Student: What is the target, and where does the antibody sit on it?

Tutor: It is a single-stranded DNA-binding protein from Ruegeria sp. HKCCD8929. The site spans a short helix, neighboring strands and a loop near the C-terminus. All structures and outcomes here are computed, and none is measured.

Student: Here are the sequences, numbered sequentially along each chain rather than by an antibody scheme.

Target: MYTFAEVRIQGHVGKAPTVTGNVMKFNVAKSESWTDRDTGERRERTKWNTITVFDSNPGFNWIRDNLNKGDLVYIEAEVQNTSYEKNGETVYGVSIIADKVAIVPTGRNGN

Starting antibody Fv: VH: QVQLVQSGAEVRKPGASVKVSCKASGDDFRFNPISWVRQAPGQGLEWMGSIVLVLDFIAYAQKFQGRVTITADESTSTAYMELSSLRSEDTAIYYCARLDLMRLDRASWGKGTLVTVSS VL: DIQMTQSPSTLSASIGDRVTITCRASEGIDYAVAWYQQKPGKAPKLLIYKASKLGSGAPSRFSGSGSGTDFTLTISSLQPDDFATYYCQQMDVSSATFGGGTKLEIK

Folding the sequences together gives this model.
């Protein structure tokens, strides 16, 4: 039986990727805006997701060397719950493990 | 290896429409853009528009807005460009092109489709 | 749409020369520029992406520079295979505008 747990993420890269051992991580911002129905004010919210890339990914070296702060990216990834021990405590989290990372070309960063 | 195979040459009269196809192979059809670029005889390259299925995104050059329609059929891995209200100035070679969004260092081009508009 | 103004429109040079072609964007586009080479009867070939990065399969004698509005393509030592027309292009999925082109001819 075929199984999967996948997410797709589009957003802007925070700061340049960091590499620790065989693992690269970077954060992607999803920016949302709307007009408040009650006040008429423009509201904004940013949601962050951390992307993990393993060195077994064929794009690892290219992403490390070419992905920059502010780049617009489209990502297809697997999602899984995680846990690990730190200072005698179990820390729970979520891993978003990239399969494909695309840099979407744009001539003008942000508004 | 990405390959782009375009439909054959077309002849049209002014006022008609033409639809050019571009069949892609060798990559994930949904993932990378298909762009349409034309070149009139002795002239430069002119971007007409692009489609990226996975981004649910289509853009048109302002010059062609209202006359050009770009579509794609994922089941056949084929993109289409339709240009309406043809004029003699629309006589050109029409290319499809595809940029690799995972590397950005590679672009593939079709061989072009000659469209001739004459009375 | 952004305009890309390319100069010169025609350039004559000899084998071995250092050649520079320029491109100006009507608005700031950071480093979002590609350079293409086109020979008669052929589709264009990508040479440079993101203003300064060498495209896959492009000879190392090609280099690019610039950011913001002003960009250059340089051929360090012109070879016979380099006589062609060159185009800059904005690297933007929503507005992939080309420059007017530079025809590089043998002197």

What happens with heavy R30N in CDR-H1, plus light Q90L and M91L in CDR-L3?

Tutor: Predicted binding is essentially unchanged. Heavy N30 gives up the arginine's salt bridge to target E76, while light L91 packs on target P105, which methionine only grazed. Light 90 skims target G107 either way. A loss and a gain may cancel, and the starting design remains the current lead.

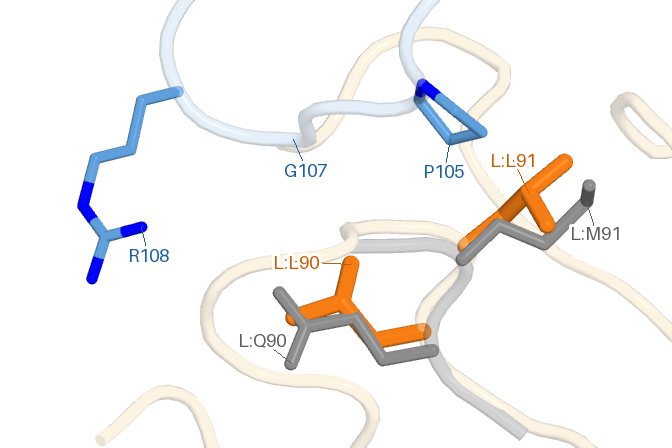
Light M91L and Q90L near target P105, G107 and R108, with old side chains gray, new ones orange and target residues blue. Dashes in these pictures mark polar contacts in a single prediction; the text counts only contacts that most of the models share.

Student: How about heavy V54I in CDR-H2, heavy R103K in CDR-H3 and light D92G in CDR-L3?

Tutor: Computed binding goes down. The conservative heavy substitutions keep their packing on target Y74 and W62, respectively. Light D92 packed on target T106 and hydrogen-bonded to the G107 backbone. Glycine has no side chain for either job, a plausible cause even though light Q90 picks up a bond to G107.

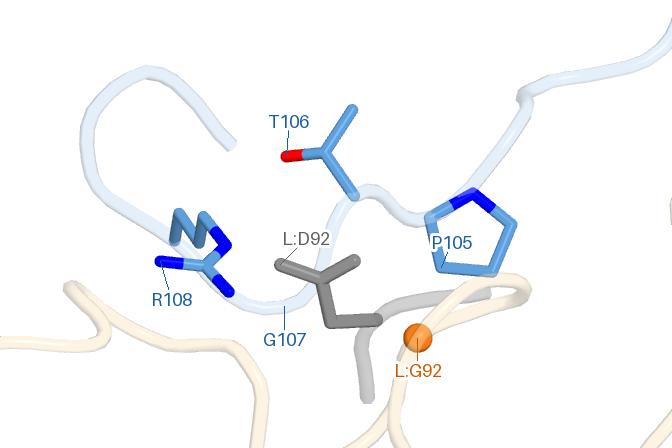
Light D92G beside target P105, T106, G107 and R108.

Student: And heavy F31G in CDR-H1 with heavy V54G and light framework Y49L?

Tutor: This mutant is strongly disfavored by the calculation, and gets no reliable placement. Heavy F31 lay against target Y74, K100 and A102, heavy V54 also covered Y74, and light Y49 brushed target W62 and N66. The glycines probably strip away the nonpolar cover on the strands.

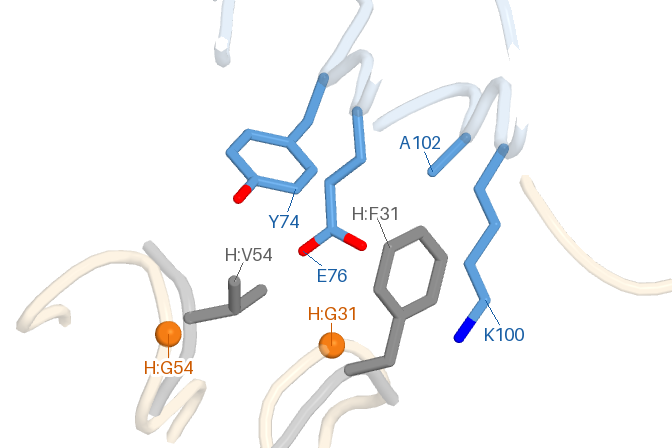
Heavy F31G and V54G, overlaid on the earlier pose, with target Y74, E76, K100 and A102.

Student: What about light K50Y and K53W in CDR-L2, with light Q90L?

Tutor: They are predicted to destabilize the complex. Both lysines hydrogen-bonded to target N66, K50 through that residue's backbone. Light Y50 bonds to target N109 instead, W53 hardly reaches D65 and N66, and light L90 still skims G107. This polar helix end may suit flexible donors better than bulky rings.

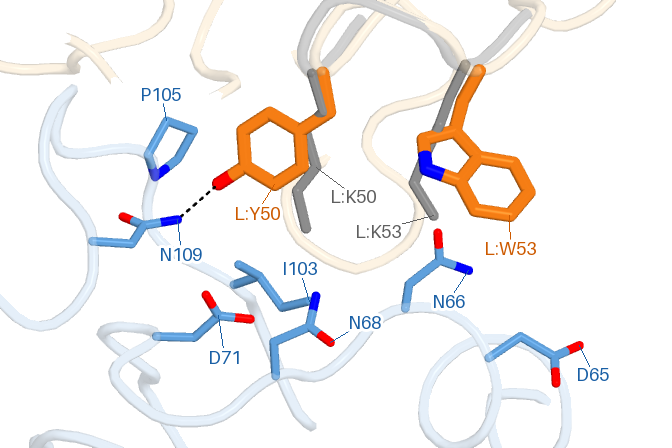
Light K50Y and K53W among target D65, N66, N68, D71 and N109.

Student: Suppose we combine heavy V54Q with light G28K and I29D in CDR-L1?

Tutor: Predicted binding is weaker. Heavy Q54 keeps its packing on target Y74 and adds a hydrogen bond, but light 28 and 29 lose their faint contact with the target loop around G107. Putting charges there may disturb CDR-L1.

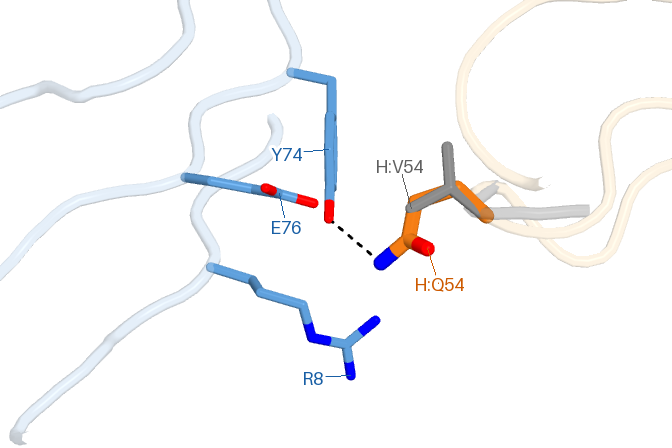
Heavy V54Q with target R8, Y74 and E76.

Student: What does heavy V54N do alongside heavy L99I in CDR-H3?

Tutor: The calculation disfavors the pair. Heavy N54 packs on target Y74 and hydrogen-bonds to it and E76. However, heavy I99 loses the leucine's slight touch on target P105, and heavy R103 comes off W62. New hydrogen bonds need not pay, since polar groups must shed water to form them.

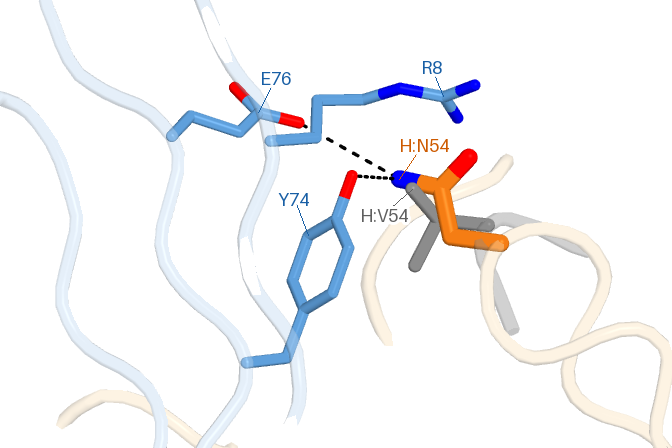
Heavy V54N near target R8, Y74 and E76.

Student: How does light D30G in CDR-L1 fare with light M91L and S95E in CDR-L3?

Tutor: Computed binding goes up, making this the current lead. Light S95 had no steady contact, whereas E95 forms a salt bridge with target R108. Light L91 packs on target P105, and G30 gives up only a graze of G107. Elsewhere, light Y49 gains a hydrogen bond to target N66. Charge pairing and nonpolar packing are plausible reasons, though their shares cannot be separated.

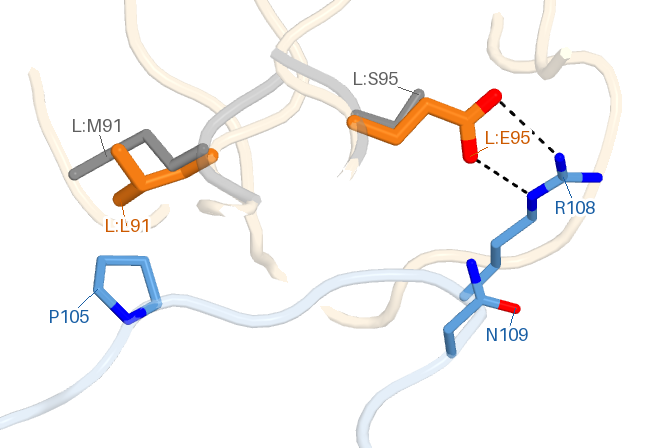
Light M91L and S95E with target P105, R108 and N109.

Student: From there, what about heavy N32L in CDR-H1 and light V33L in CDR-L1?

Tutor: Predicted binding is much weaker, and the pose becomes uncertain. Neither original residue steadily touched the target, so contacts do not explain it.

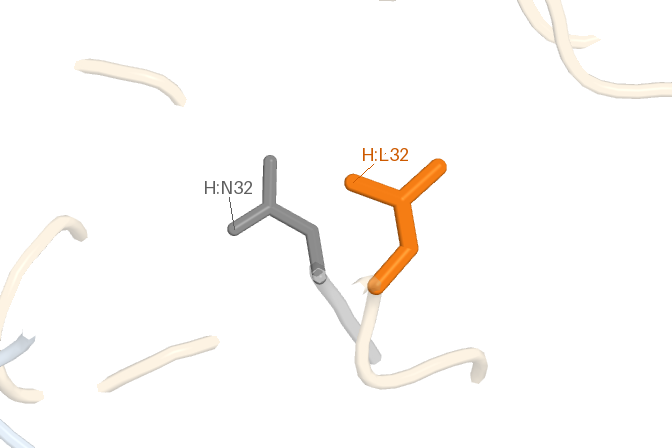
Heavy N32L, overlaid on the earlier pose, with no target residue close enough to draw.

Student: And heavy D105R in CDR-H3 with light I29Y and L91F?

Tutor: These are predicted to destabilize the complex severely, leaving no dependable pose. In the current lead, heavy D105 packs on target W62, light I29 on G107 and R108, and light L91 on P105. Each replacement is larger and one reverses a charge, so crowding or electrostatics could be responsible.

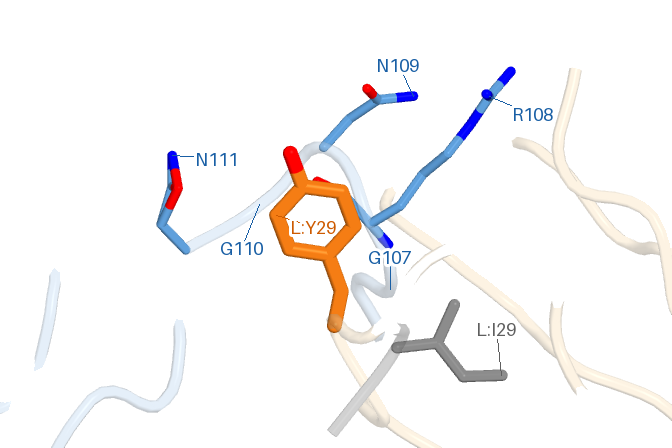
Light I29Y, overlaid on the earlier pose, beside target G107, R108 and N109.

Student: What if heavy L104P in CDR-H3 is paired with light E95S?

Tutor: Computed binding drops sharply, with no trustworthy arrangement of the partners. Heavy L104 packed on target I103 and P105, and proline has less reach and constrains the backbone. Returning light 95 to serine also removes the charge that paired with target R108.

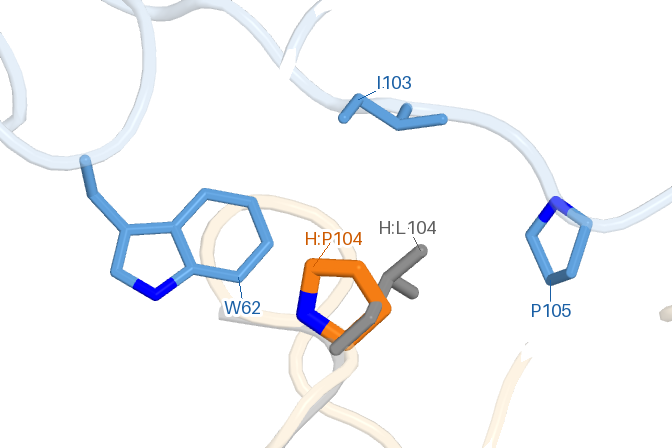
Heavy L104P with target W62, I103 and P105.

Student: How do light L91D, D92N and E95G do?

Tutor: The mutant is disfavored by the calculation. Light D91 still packs on target P105 and adds a backbone hydrogen bond with G107. But light N92 keeps only its packing, losing the aspartate's bond to G107, and G95 cannot bridge to target R108. Those losses, or a charge against nonpolar proline, may outweigh the gain.

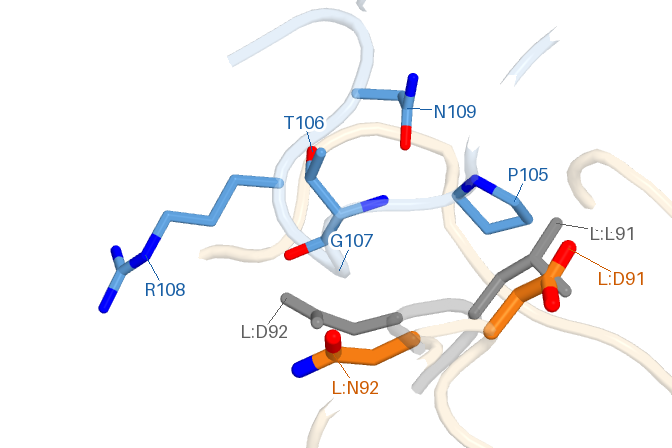
Light D92N and L91D along target P105 through N109.

Student: What about heavy M102K and R103Y in CDR-H3, plus light K50F?

Tutor: Predicted binding is far weaker, and no convincing pose emerges. Heavy M102 packed on target K100 and A102, so lysine could bring like charges together. Heavy R103 lay on target W62. Light K50 hydrogen-bonded to target N66 and N68 and formed a salt bridge with D71, which phenylalanine cannot do.

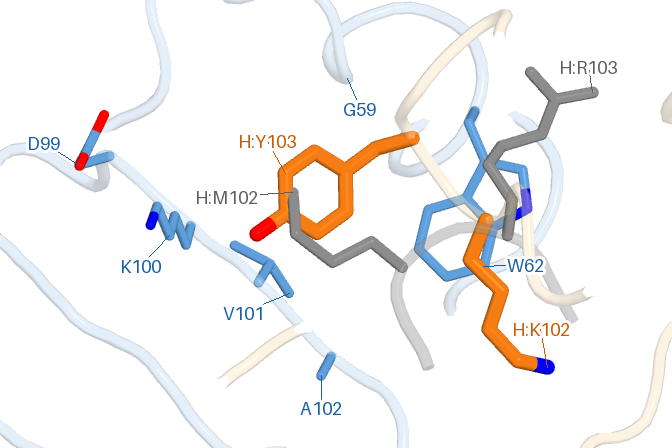
Heavy M102K and R103Y near target W62, D99, K100 and A102.

Student: And heavy R103Q with heavy D105T?

Tutor: Computed binding goes down. Heavy Q103 still packs on target W62, but T105 scarcely reaches it. Light K50 also loses its bond to target N68, and light L91 its packing on P105, suggesting that CDR-H3 helps position the light chain.

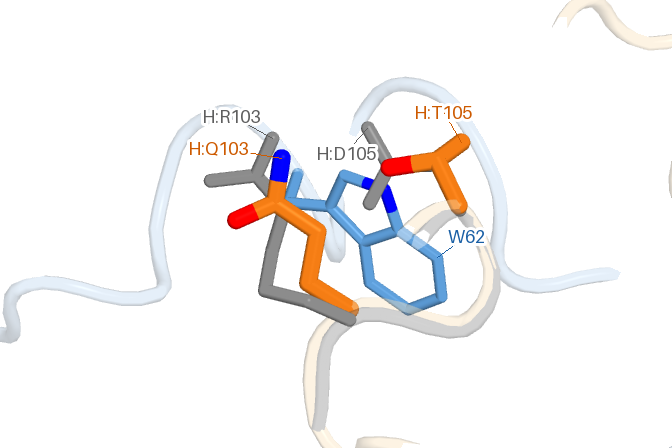
Heavy R103Q and D105T beside target W62.

Student: What comes of heavy D105E with light E27L in CDR-L1?

Tutor: The calculation strongly disfavors them and cannot settle on a pose. Light E27 packed against target R108 and formed a salt bridge that leucine cannot make. Glutamate at heavy 105 keeps the charge but may be too long beside target W62. Either could be responsible.

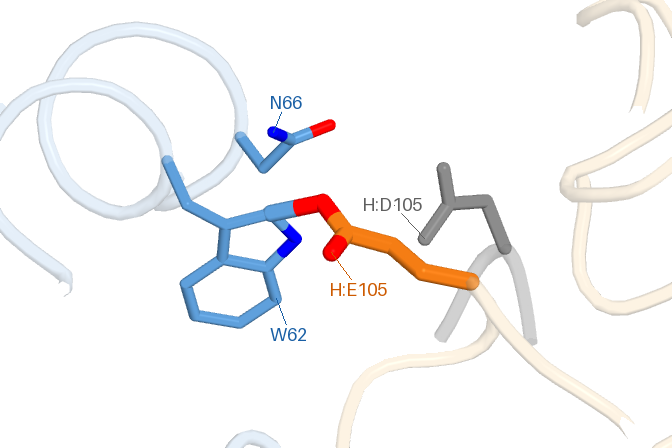
Heavy D105E near target W62 and N66.

Student: How about light Y49L and L91W?

Tutor: They are predicted to destabilize the complex greatly. Light Y49 packed on target W62 and hydrogen-bonded to N66, and leucine does neither. Light W91 keeps P105 and adds a backbone bond with target T106, but light V93 comes off V104. The large ring may displace CDR-L3.

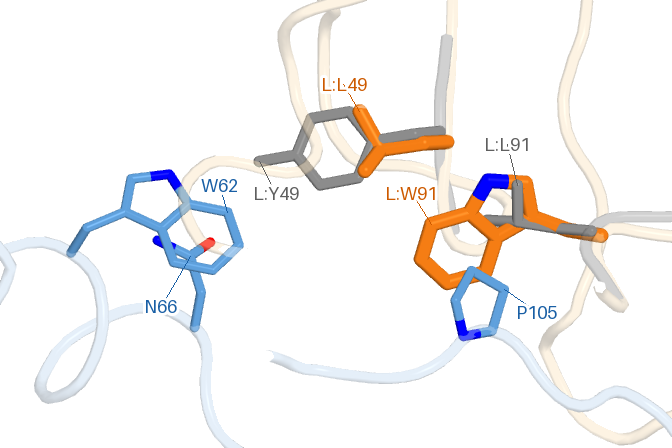
Light L91W and Y49L with target W62, N66 and P105.

Student: What about heavy L55W in CDR-H2, with heavy L104F and light D92L?

Tutor: Computed binding falls steeply, and the placement is unreliable. Heavy L55 fitted against target Y74 and V104, and heavy L104 against I103 and P105, where aromatics may be too bulky. Leucine at light 92 also cannot make the aspartate's hydrogen bond to target G107.

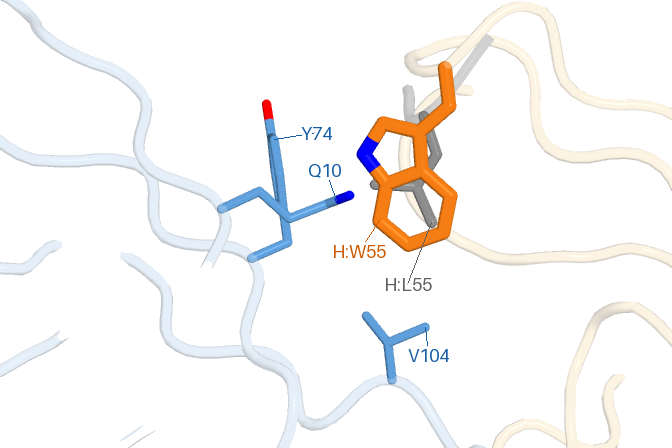
Heavy L55W, overlaid on the earlier pose, with target Q10, Y74 and V104.

Student: And heavy N32L with heavy P33L, both in CDR-H1?

Tutor: Predicted binding is much stronger, and this becomes the current lead. Neither position steadily touches the target before or after, so the effect is probably indirect, perhaps through loop shape. Heavy F31 gains packing on target E76, heavy D105 a hydrogen bond to W62, and light D92 one to T106, while some packing on P105, G107 and R108 is lost. N32L also appeared in the disfavored mutant with light V33L, so its companion matters.

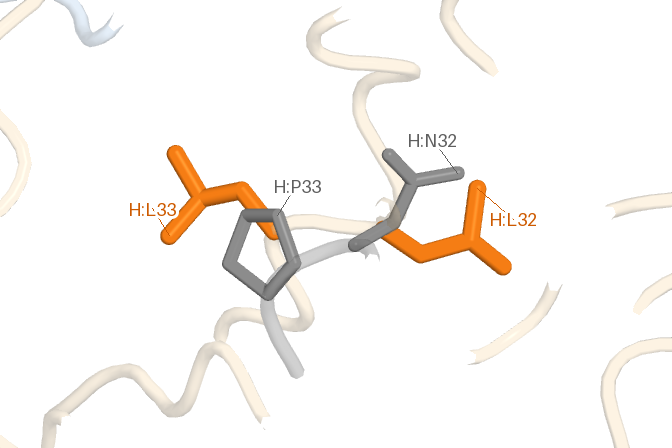
Heavy N32L and P33L, with no target residue near enough to show.

Student: On that background, what do heavy D105M and light D92Y do?

Tutor: The pair is heavily disfavored by the calculation. Heavy M105 packs on target W62 but loses the hydrogen bond. Light Y92 trades its bonds to target T106 and G107 for a backbone bond with R108, and light V93 loses its hold on V104 and the P105 backbone. Short polar side chains seem to fit better.

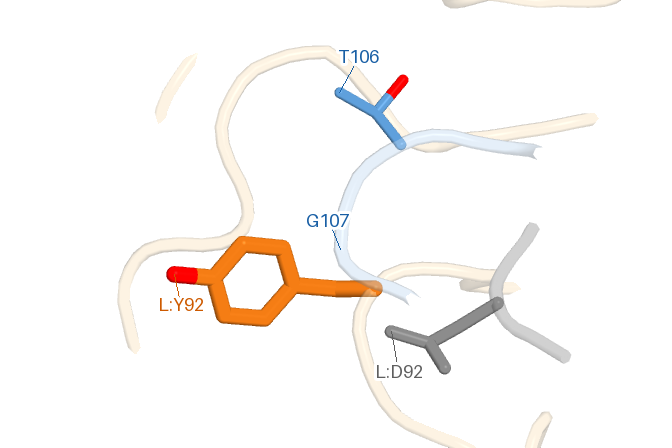
Light D92Y with target T106 and G107, the old binder overlaid on the new pose.

Student: Which design is best overall?

Tutor: The one carrying light D30G, M91L and S95E with heavy N32L and P33L. Its predicted binding is far stronger than the start's, and its modelled interface is confident.

Final design: VH: QVQLVQSGAEVRKPGASVKVSCKASGDDFRFLLISWVRQAPGQGLEWMGSIVLVLDFIAYAQKFQGRVTITADESTSTAYMELSSLRSEDTAIYYCARLDLMRLDRASWGKGTLVTVSS VL: DIQMTQSPSTLSASIGDRVTITCRASEGIGYAVAWYQQKPGKAPKLLIYKASKLGSGAPSRFSGSGSGTDFTLTISSLQPDDFATYYCQQLDVSEATFGGGTKLEIK

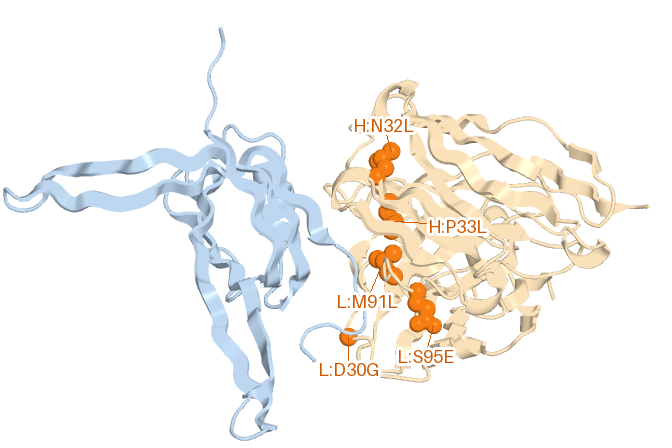
The final complex, target pale blue and binder pale orange, with side chains that differ from the start as orange spheres.

Student: So what does this target want from a binder?

Tutor: The predictions favor well-fitted nonpolar cover over target Y74, A102 and I103 through P105. Heavy F31, V54, L55, L101, M102 and L104 supply it with light L91 and V93, while heavy L101 and light V93 also hydrogen-bond backbone to backbone. Target W62 takes packing from heavy R103 and L104 and light Y49.

Around that, they favor matched polar partners: short aspartates at heavy 105 for target W62 and light 92 for T106 and G107, light Y49 for N66, and light K50 for N66, N68 and D71. Heavy D28 pairs with target K100, and heavy R30 with E76, though that bridge may be dispensable. Acids at light 27 and 95 may help near target R108, but neither bridge features in the final interface. The leucines at heavy 32 and 33 are favored together without direct contact.

Since substitutions came in groups, individual credit is an inference. Still, the predictions argue against replacing packing residues with glycine or proline, swapping snug leucines for large aromatics, and removing the polar groups that meet the target's helix and loop.